Scientist: The target is an AMP-binding enzyme from Paenibacillus, or possibly one domain of it: YRIETGEVESQLLQADGVREAVVIVREDGGGQKALCAYYTAEGELAASSLRSALAQELPGYMIPSYFIRLERIPLTPNGKVDRKALPAPEAG

The starting binder is this nanobody: QVQLQESGGGLVQAGGSLRLSCAASGGSFRLDLMGWFRQAPGKEREFVAASIESDGGTYYADSVRGRFTISRDNAKNTVYLEMNSLKPEDTAVYYCAAAKKIGVDLSDPGRYSFWGQGTQVTVSS

Backbone model:
């Protein structure tokens, strides 16, 4: 299946506490392509809570395998996501 | 409701300068993202520059970097665009835009919730 990452991002942004979100496909530590969600948030926000919220609205294949909280989503000088500066998903 | 009011447009010769202003009024004063887009006849609206209040970051399209400077006066909820070394290709209607939440693609007009009515900038050769 092809995944509309913008739809996943939109659902993440509707969750209480989430400020910014970007969803991309990356290779994980096992060499498999995985859906990775990078987000910024206020206060405590467990990855399990985000996963559960997305599962209410999205089919299983659209649920990210990795939820990575950042202090800030890195942007290029042009205002686009700096994918090179995003941390790799943790193996495990 | 948030309203955006642009000013400072006009006619200028190539190589000249203009300063645009955009004041936000009404609604929330927490417009973390403010910026400028422009639209030339027959073209899509394109990103020019943006300012993020929370980190003081400024962002520019490649076509204007080094010539245009965006700045903010947070006390007045106002954003400015200082345009130097203007070229005929800069001729367009310039729109102020704002959002409460920072999007992760500042160049996407769909990320902005509030828009001004636009101000014409014309650069003659």
């Amino acid at each position: 299946y092809r995944i509309e990452t913008g739809e996943v991002e939109s659902q993440l942004l509707q969750a209480d506490g989430v400020r910014e979100a970007v969803v991309i496909v990356r290779e994980d530590g096992g060499g498999q392509k995985a859906l990775c969600a990078y987000y910024t948030a206020e206060g405590e926000l467990a990855a399990s809570s985000l996963r559960s919220a997305l599962a209410q609205e999205l089919p299983g294949y659209m649920i990210p395998s990795y939820f990575i909280r950042l202090e800030r989503i890195p942007l290029t000088p042009n205002g686009k996501v700096d994918r090179k500066a995003l941390p790799a998903p943790e193996a495990g | 409701q948030v309203q955006l009011q642009e000013s400072g447009g006009g006619l200028v010769q190539a190589g000249g300068s203009l300063r645009l202003s955009c004041a936000a009024s009404g609604g929330s004063f927490r417009l973390d993202l403010m910026g400028w887009f422009r639209q030339a006849p027959g073209k899509e609206r394109e990103f020019v520059a943006a300012s993020i209040e929370s980190d003081g970051g400024t962002y520019y399209a490649d076509s204007v970097r080094g010539r245009f400077t965006i700045s903010r006066d947070n006390a007045k909820n106002t954003v400015y665009l200082e345009m130097n070394s203007l070229k005929p290709e800069d001729t367009a209607v310039y729109y102020c835009a704002a959002a409460k939440k920072i999007g992760v693609d500042l160049s996407d007009p769909g990320r902005y919730s509030f828009w001004g009515q636009g101000t014409q900038v014309t650069v003659s050769s």

Where do they meet?

Colleague: Numbering each chain sequentially, the binder's CDR3 lies along the target's R19 to A21 strand and reaches its I73 to V81 loop. CDR2 and nearby framework residues also meet that loop. These structures are models, and every binding effect is predicted from them rather than measured.

Scientist: Each step modifies the template, the best design so far. Does S54->V/Y59->E/L106->I improve binding?

Colleague: No, predicted binding is far worse. In the template, binder Y59 in CDR2 and L106 in CDR3 both rest against target L75 and G79, while binder S54 has no steady partner. The variant has no reliable placement. Disturbing that loop contact is a plausible cause, but no single replacement can be blamed.

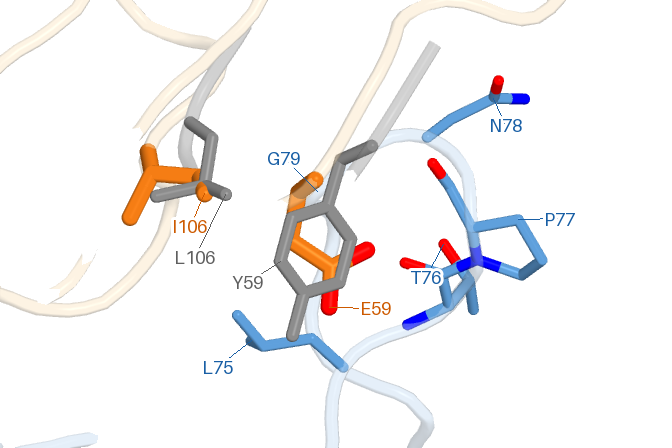
Binder Y59->E/L106->I beside target L75, P77 and G79, with old side chains gray, new ones orange and target residues blue. Each close-up shows one of several predicted models, with close polar atoms joined by dashes; the description keeps to bonds found in a majority of the models.

Scientist: Any binding penalty from D55->Y/L106->M/R111->L?

Colleague: Yes, a penalty is predicted. Tyrosine cannot keep the salt bridge from CDR2's D55 to target R72. In CDR3, methionine changes the side chain facing target L75, while binder R111 only grazes target E9 and L13 to begin with. The variant's position is uncertain, so its contacts are unknown.

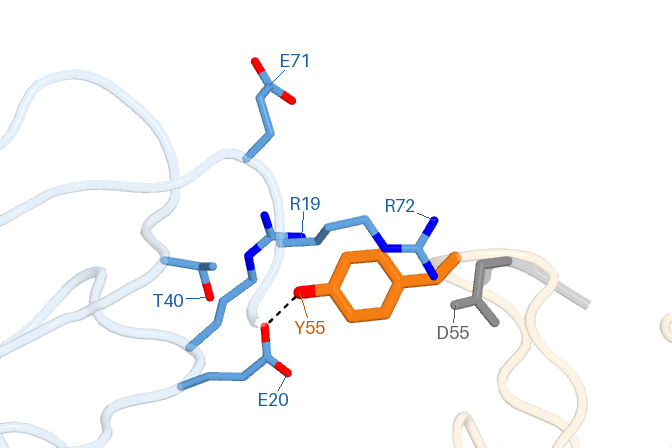
Binder D55->Y near target R19, E20 and R72.

Scientist: How would V104->F change the interaction?

Colleague: It would strengthen it greatly, by prediction, and this becomes the template. V104 in CDR3 sits among target E20, A21, I73 and V81. Phenylalanine keeps those neighbours and also reaches target L75, suggesting that the ring fills a largely hydrophobic pocket better than valine does.

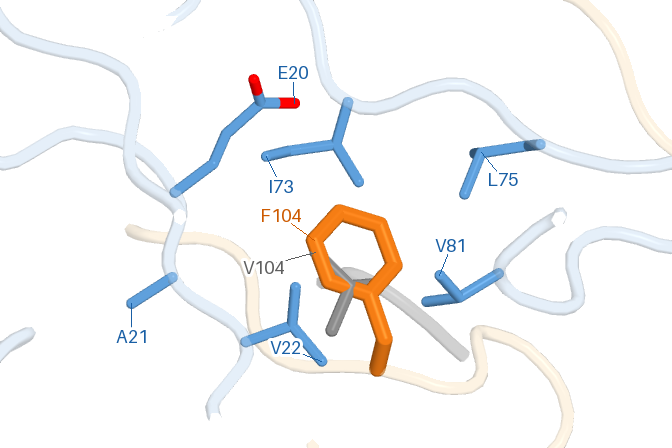
Binder V104->F among target A21, I73, L75 and V81.

Scientist: Does R30->H/L106->N help?

Colleague: No, it makes modelled binding far worse, with no dependable arrangement of the complex. R30 in CDR1 lies near the like-charged target R19. Any relief of that repulsion may be outweighed by offering polar asparagine to target L75, though the two effects aren't separated.

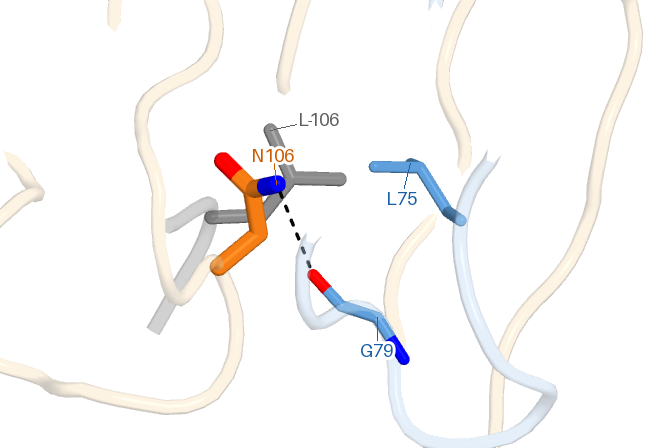
Binder L106->N beside target L75 and G79.

Scientist: Is there a cost to D55->Q/T58->L/Y59->M?

Colleague: Yes, a large predicted cost. Within the template's CDR2, D55 is now near target E20, T58 brushes target P77, and Y59 covers target L75, P77 and G79. Aromatic rings stack well against proline, so losing tyrosine may matter, but there is no trustworthy pose to check.

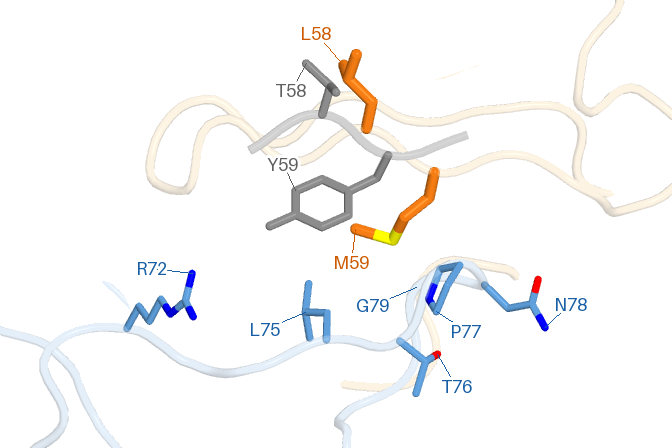
Binder T58->L/Y59->M beside target L75, P77 and G79.

Scientist: What would I102->V/G103->R do to the interaction?

Colleague: It is expected to weaken it. In CDR3, I102 forms backbone hydrogen bonds with target R19 and A21, which valine loses while still touching target E20. The new arginine reaches target S10 and L13, and binder R111 loses a salt bridge to target E9. The lost strand pairing is a possible cause.

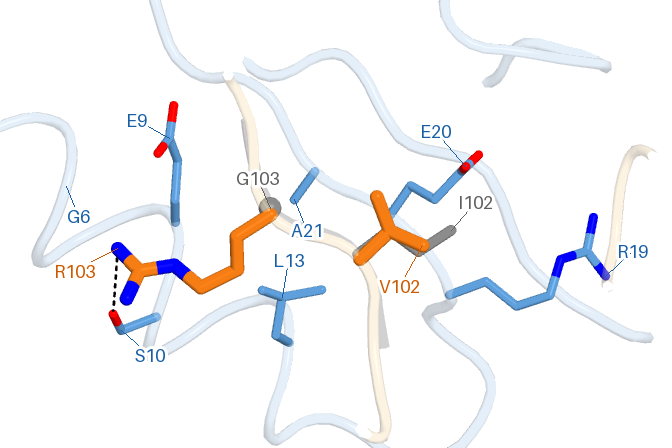
Binder I102->V/G103->R near target S10, L13, R19 and A21.

Scientist: Does R30->V/Y59->R/D105->Y improve binding?

Colleague: No, computed binding is much worse, and the binder cannot be placed reliably. In the template, CDR3's D105 lies against target K80 and hydrogen-bonds to the target V81 backbone. This step removes that acid, binder Y59's ring and binder R30's charge together, so their shares are unclear.

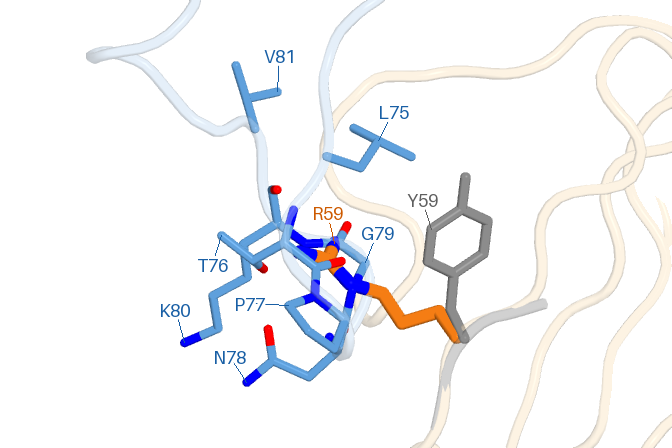
Binder Y59->R, laid onto the template's pose, near target L75, P77 and G79.

Scientist: Any penalty from D55->E/I102->L?

Colleague: Yes, a heavy one in the prediction. Yet binder residue 55 remains an acid near target E20, and leucine keeps isoleucine's backbone bonds to target R19 and A21. The contacts don't explain this loss.

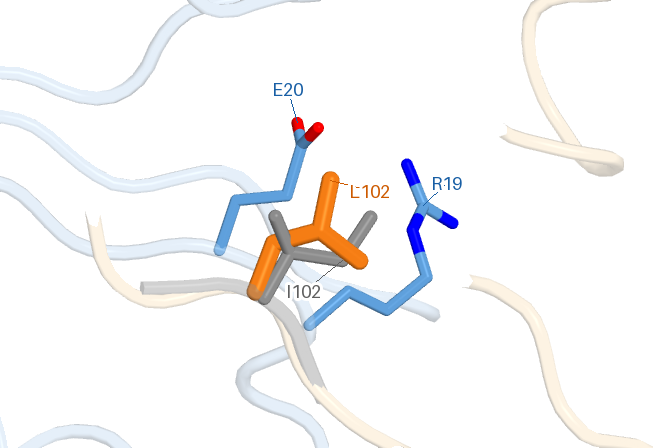
Binder I102->L beside target R19 and E20.

Scientist: How would L31->N/G103->R change things?

Colleague: It would strengthen predicted binding, and both replacements enter the template. Binder G103 hardly reaches the target, whereas arginine lies along target L13 and forms a salt bridge with target E9, which binder R111 gives up. CDR1 residue 31 has no steady contact before or after, so arginine is the likelier contributor, though it isn't isolated.

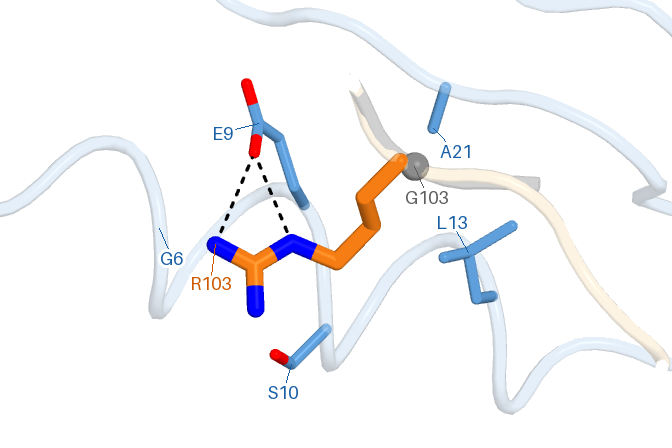
Binder G103->R beside target E9, S10 and L13.

Scientist: Does I102->V alone improve binding?

Colleague: No, it makes predicted binding worse. The backbone bonds to target R19 and A21 disappear again, and binder R103 loses its bridge to target E9. Isoleucine's extra carbon may help seat CDR3 against the strand, so even backbone bonds can depend on a side chain.

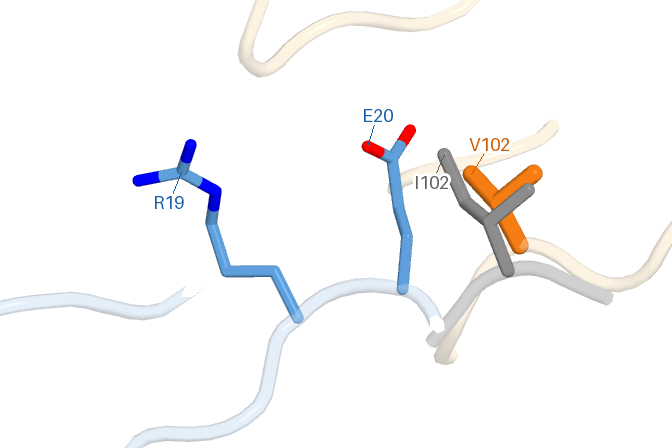
Binder I102->V beside target R19 and E20.

Scientist: Any binding penalty from S54->I/F104->Y?

Colleague: Yes, the models predict one. Binder residue 54 trades its hydrogen bond to target R19 for simple contact. Tyrosine gains a hydrogen bond to target E20, but binder L106 loses touch with target L75. The hydroxyl may shift the fit in the pocket, although either replacement could be responsible.

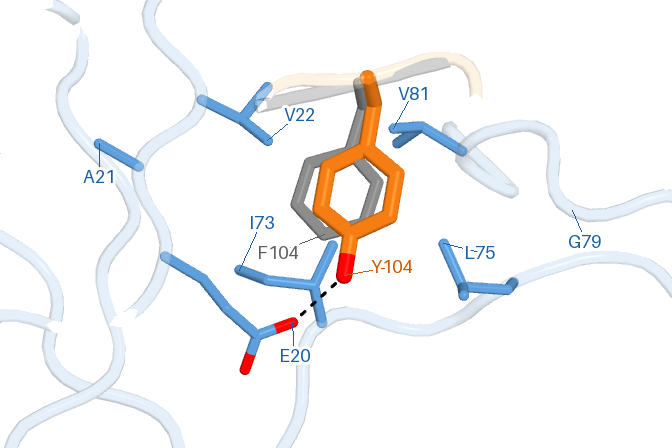
Binder F104->Y among target E20, V22, I73, L75 and V81.

Scientist: How would I52->R/E53->L/S107->T affect the interaction?

Colleague: It is predicted to strengthen it, and all three join the template. CDR2's I52 only skims the surface, while arginine forms a salt bridge with target E20, hydrogen-bonds to the target I73 backbone and leans on target L75. That may outweigh its closeness to the positive target R72. CDR3's T107 also meets target K80 more fully than serine does, and binder residue 53 still lacks a steady contact. The credit belongs to the combination.

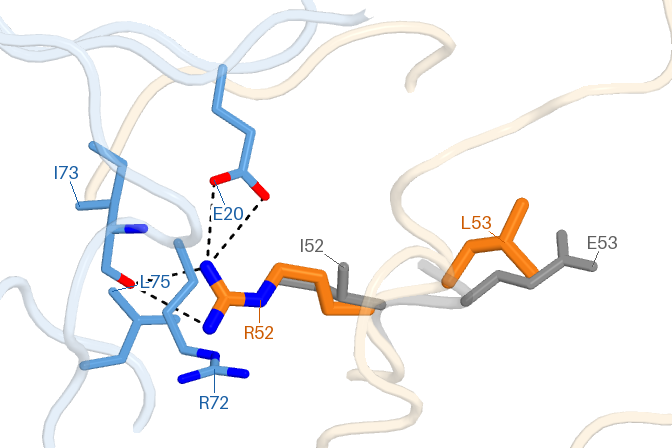
Binder I52->R/E53->L with target E20, R72, I73 and L75.

Scientist: Does L106->E improve binding?

Colleague: No, predicted binding falls sharply, and no convincing pose emerges. Binder L106 nestles against target L75 while its backbone bonds to target G79. Burying a carboxylate there would probably cost favorable interactions with water and return little.

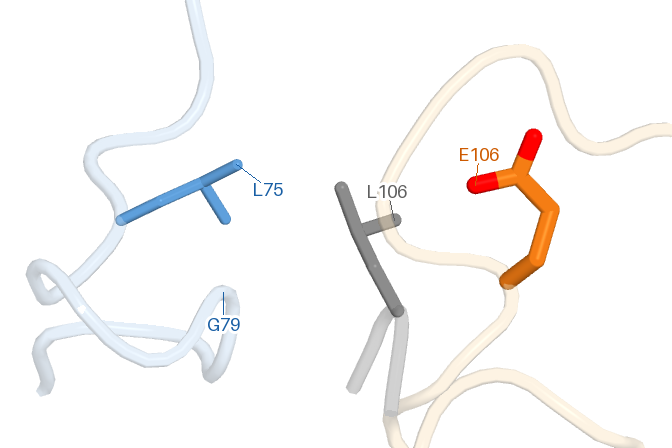
Binder L106->E beside target L75 and G79.

Scientist: Any penalty from D55->E alone?

Colleague: None predicted, and no bonus either, so the template keeps D55. The longer acid makes fuller contact with target R72 to no evident benefit. This points toward I102->L as the trouble in the earlier pair, although the template has since changed.

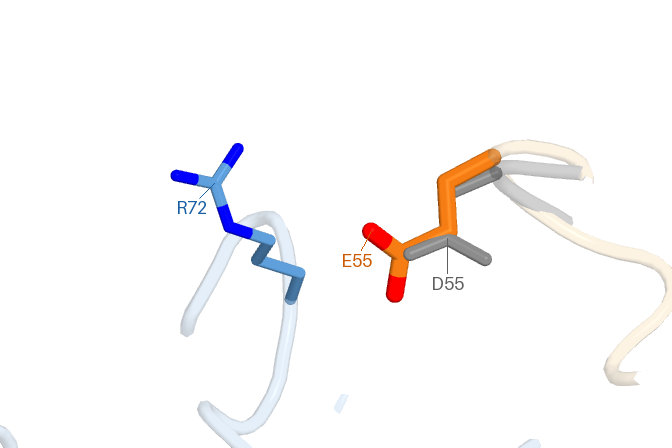
Binder D55->E beside target R72.

Scientist: How would R30->F/R52->L/R103->K change the interaction?

Colleague: It would weaken it greatly, the models suggest. These binder arginines form salt bridges with target E42, E20 and E9 respectively, and none survives. Phenylalanine has no steady partner, leucine only brushes target E20 and L75, and lysine bonds to target S10 instead. Lost charge pairing probably matters, but its cost can't be divided among them.

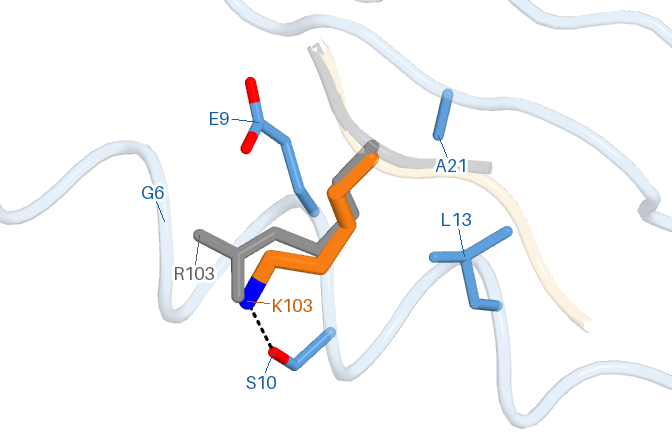
Binder R103->K near target E9, S10 and L13.

Scientist: Does T107->Y help binding?

Colleague: No, it's roughly neutral in the prediction, and the template keeps threonine. Both side chains rest against target K80, so the larger ring apparently finds nothing more to use.

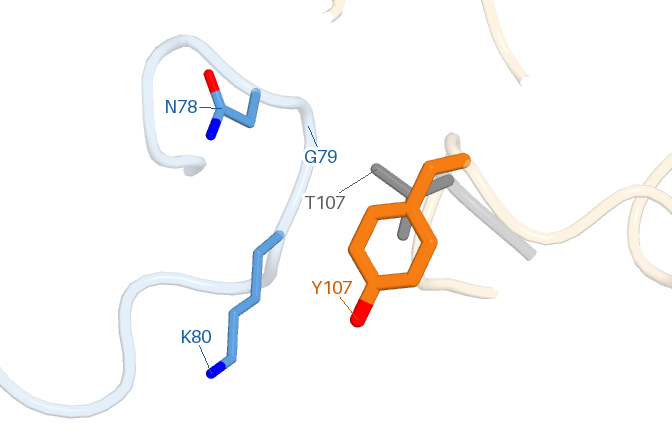
Binder T107->Y near target N78, G79 and K80.

Scientist: Is there a cost to F104->E/D105->T?

Colleague: Yes, a large computed cost, with no reliable placement. A charge replaces the ring among target I73, L75 and V81, and the acid beside target K80 disappears. Glutamate seems poorly suited to that pocket, though threonine may contribute too.

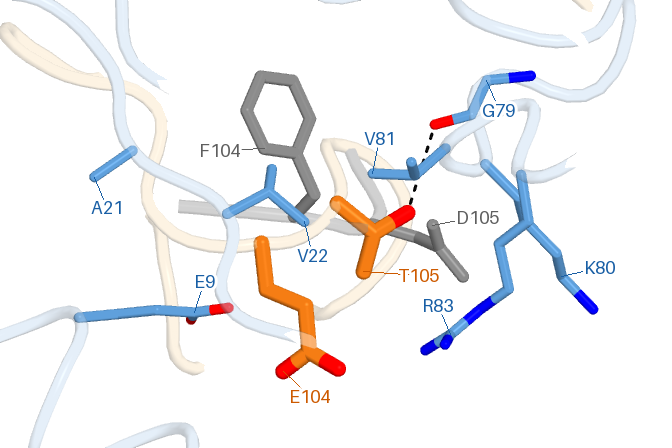
Binder F104->E/D105->T near target A21, K80 and V81.

Scientist: What would L106->H do?

Colleague: It would greatly weaken predicted binding, again leaving the pose uncertain. Histidine offers a flat, polar ring where leucine meets target L75 and G79. Together with the glutamate result, this suggests that the spot favors leucine's nonpolar surface, and perhaps its shape.

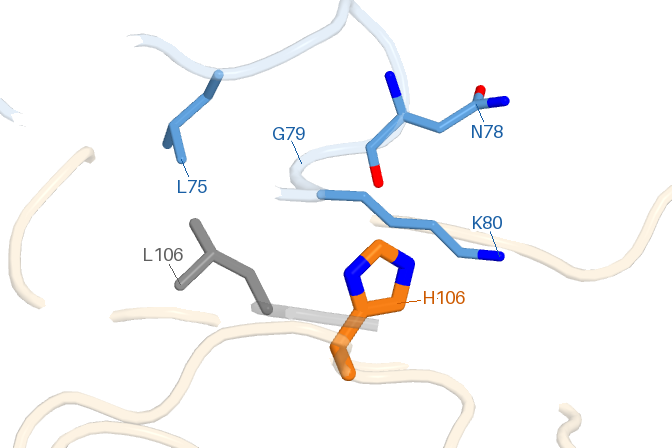
Binder L106->H near target L75, G79 and K80.

Scientist: Does D55->N/R103->K improve binding?

Colleague: No, modelled binding is far worse. Asparagine touches target R72. Lysine stays against target L13 and hydrogen-bonds to target S10 and the G6 backbone, but lacks arginine's salt bridge to target E9. Positive charge alone may be insufficient here, though lysine never appears as a lone replacement.

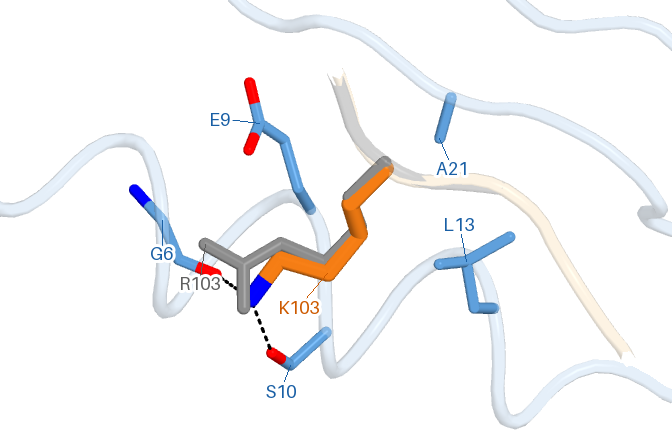
Binder R103->K near target G6, E9, S10 and L13.

Scientist: Which design comes out best overall?

Colleague: The one carrying L31->N/I52->R/E53->L/G103->R/V104->F/S107->T. It is predicted to bind far better than the start, and its interface is modelled with confidence. Its sequence is: QVQLQESGGGLVQAGGSLRLSCAASGGSFRNDLMGWFRQAPGKEREFVAASRLSDGGTYYADSVRGRFTISRDNAKNTVYLEMNSLKPEDTAVYYCAAAKKIRFDLTDPGRYSFWGQGTQVTVSS

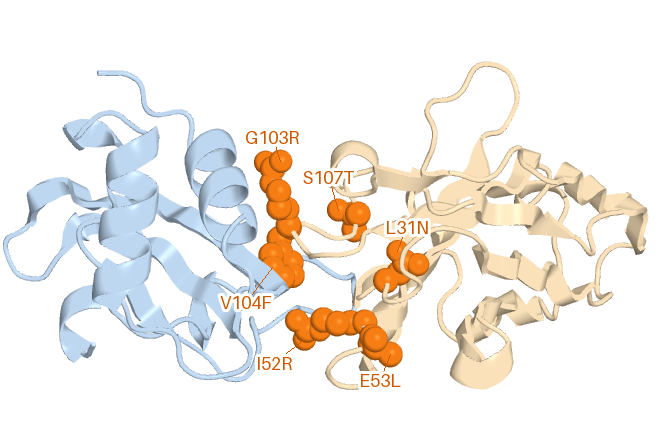
The whole final complex, with the target pale blue, the binder pale orange and side chains that differ from the start as orange spheres.

Scientist: So what does this target want from a binder?

Colleague: The predictions favor a hydrophobic core supplied by CDR3, where single replacements give the clearest evidence. That means phenylalanine at binder 104 for the pocket lined by target I73, L75 and V81, leucine at 106 against target L75 and G79, and isoleucine at 102 with its backbone paired to the target strand.

Around that core, they favor arginines at binder 52 and 103, reaching target E20 and E9. They also favor keeping binder Y59 over target P77, binder D105 beside target K80 and binder R30 near target E42. These preferences come from combined replacements, so they are less certain. Binder 55 and 107 tolerate glutamate and tyrosine respectively, without predicted gain.

They argue against charged or polar side chains at binder 104 and 106, and against assuming that similar residues are interchangeable. Valine at binder 102 lowers predicted binding by itself, and leucine at 102, lysine at 103 and tyrosine at 104 appear only in steps predicted to bind worse.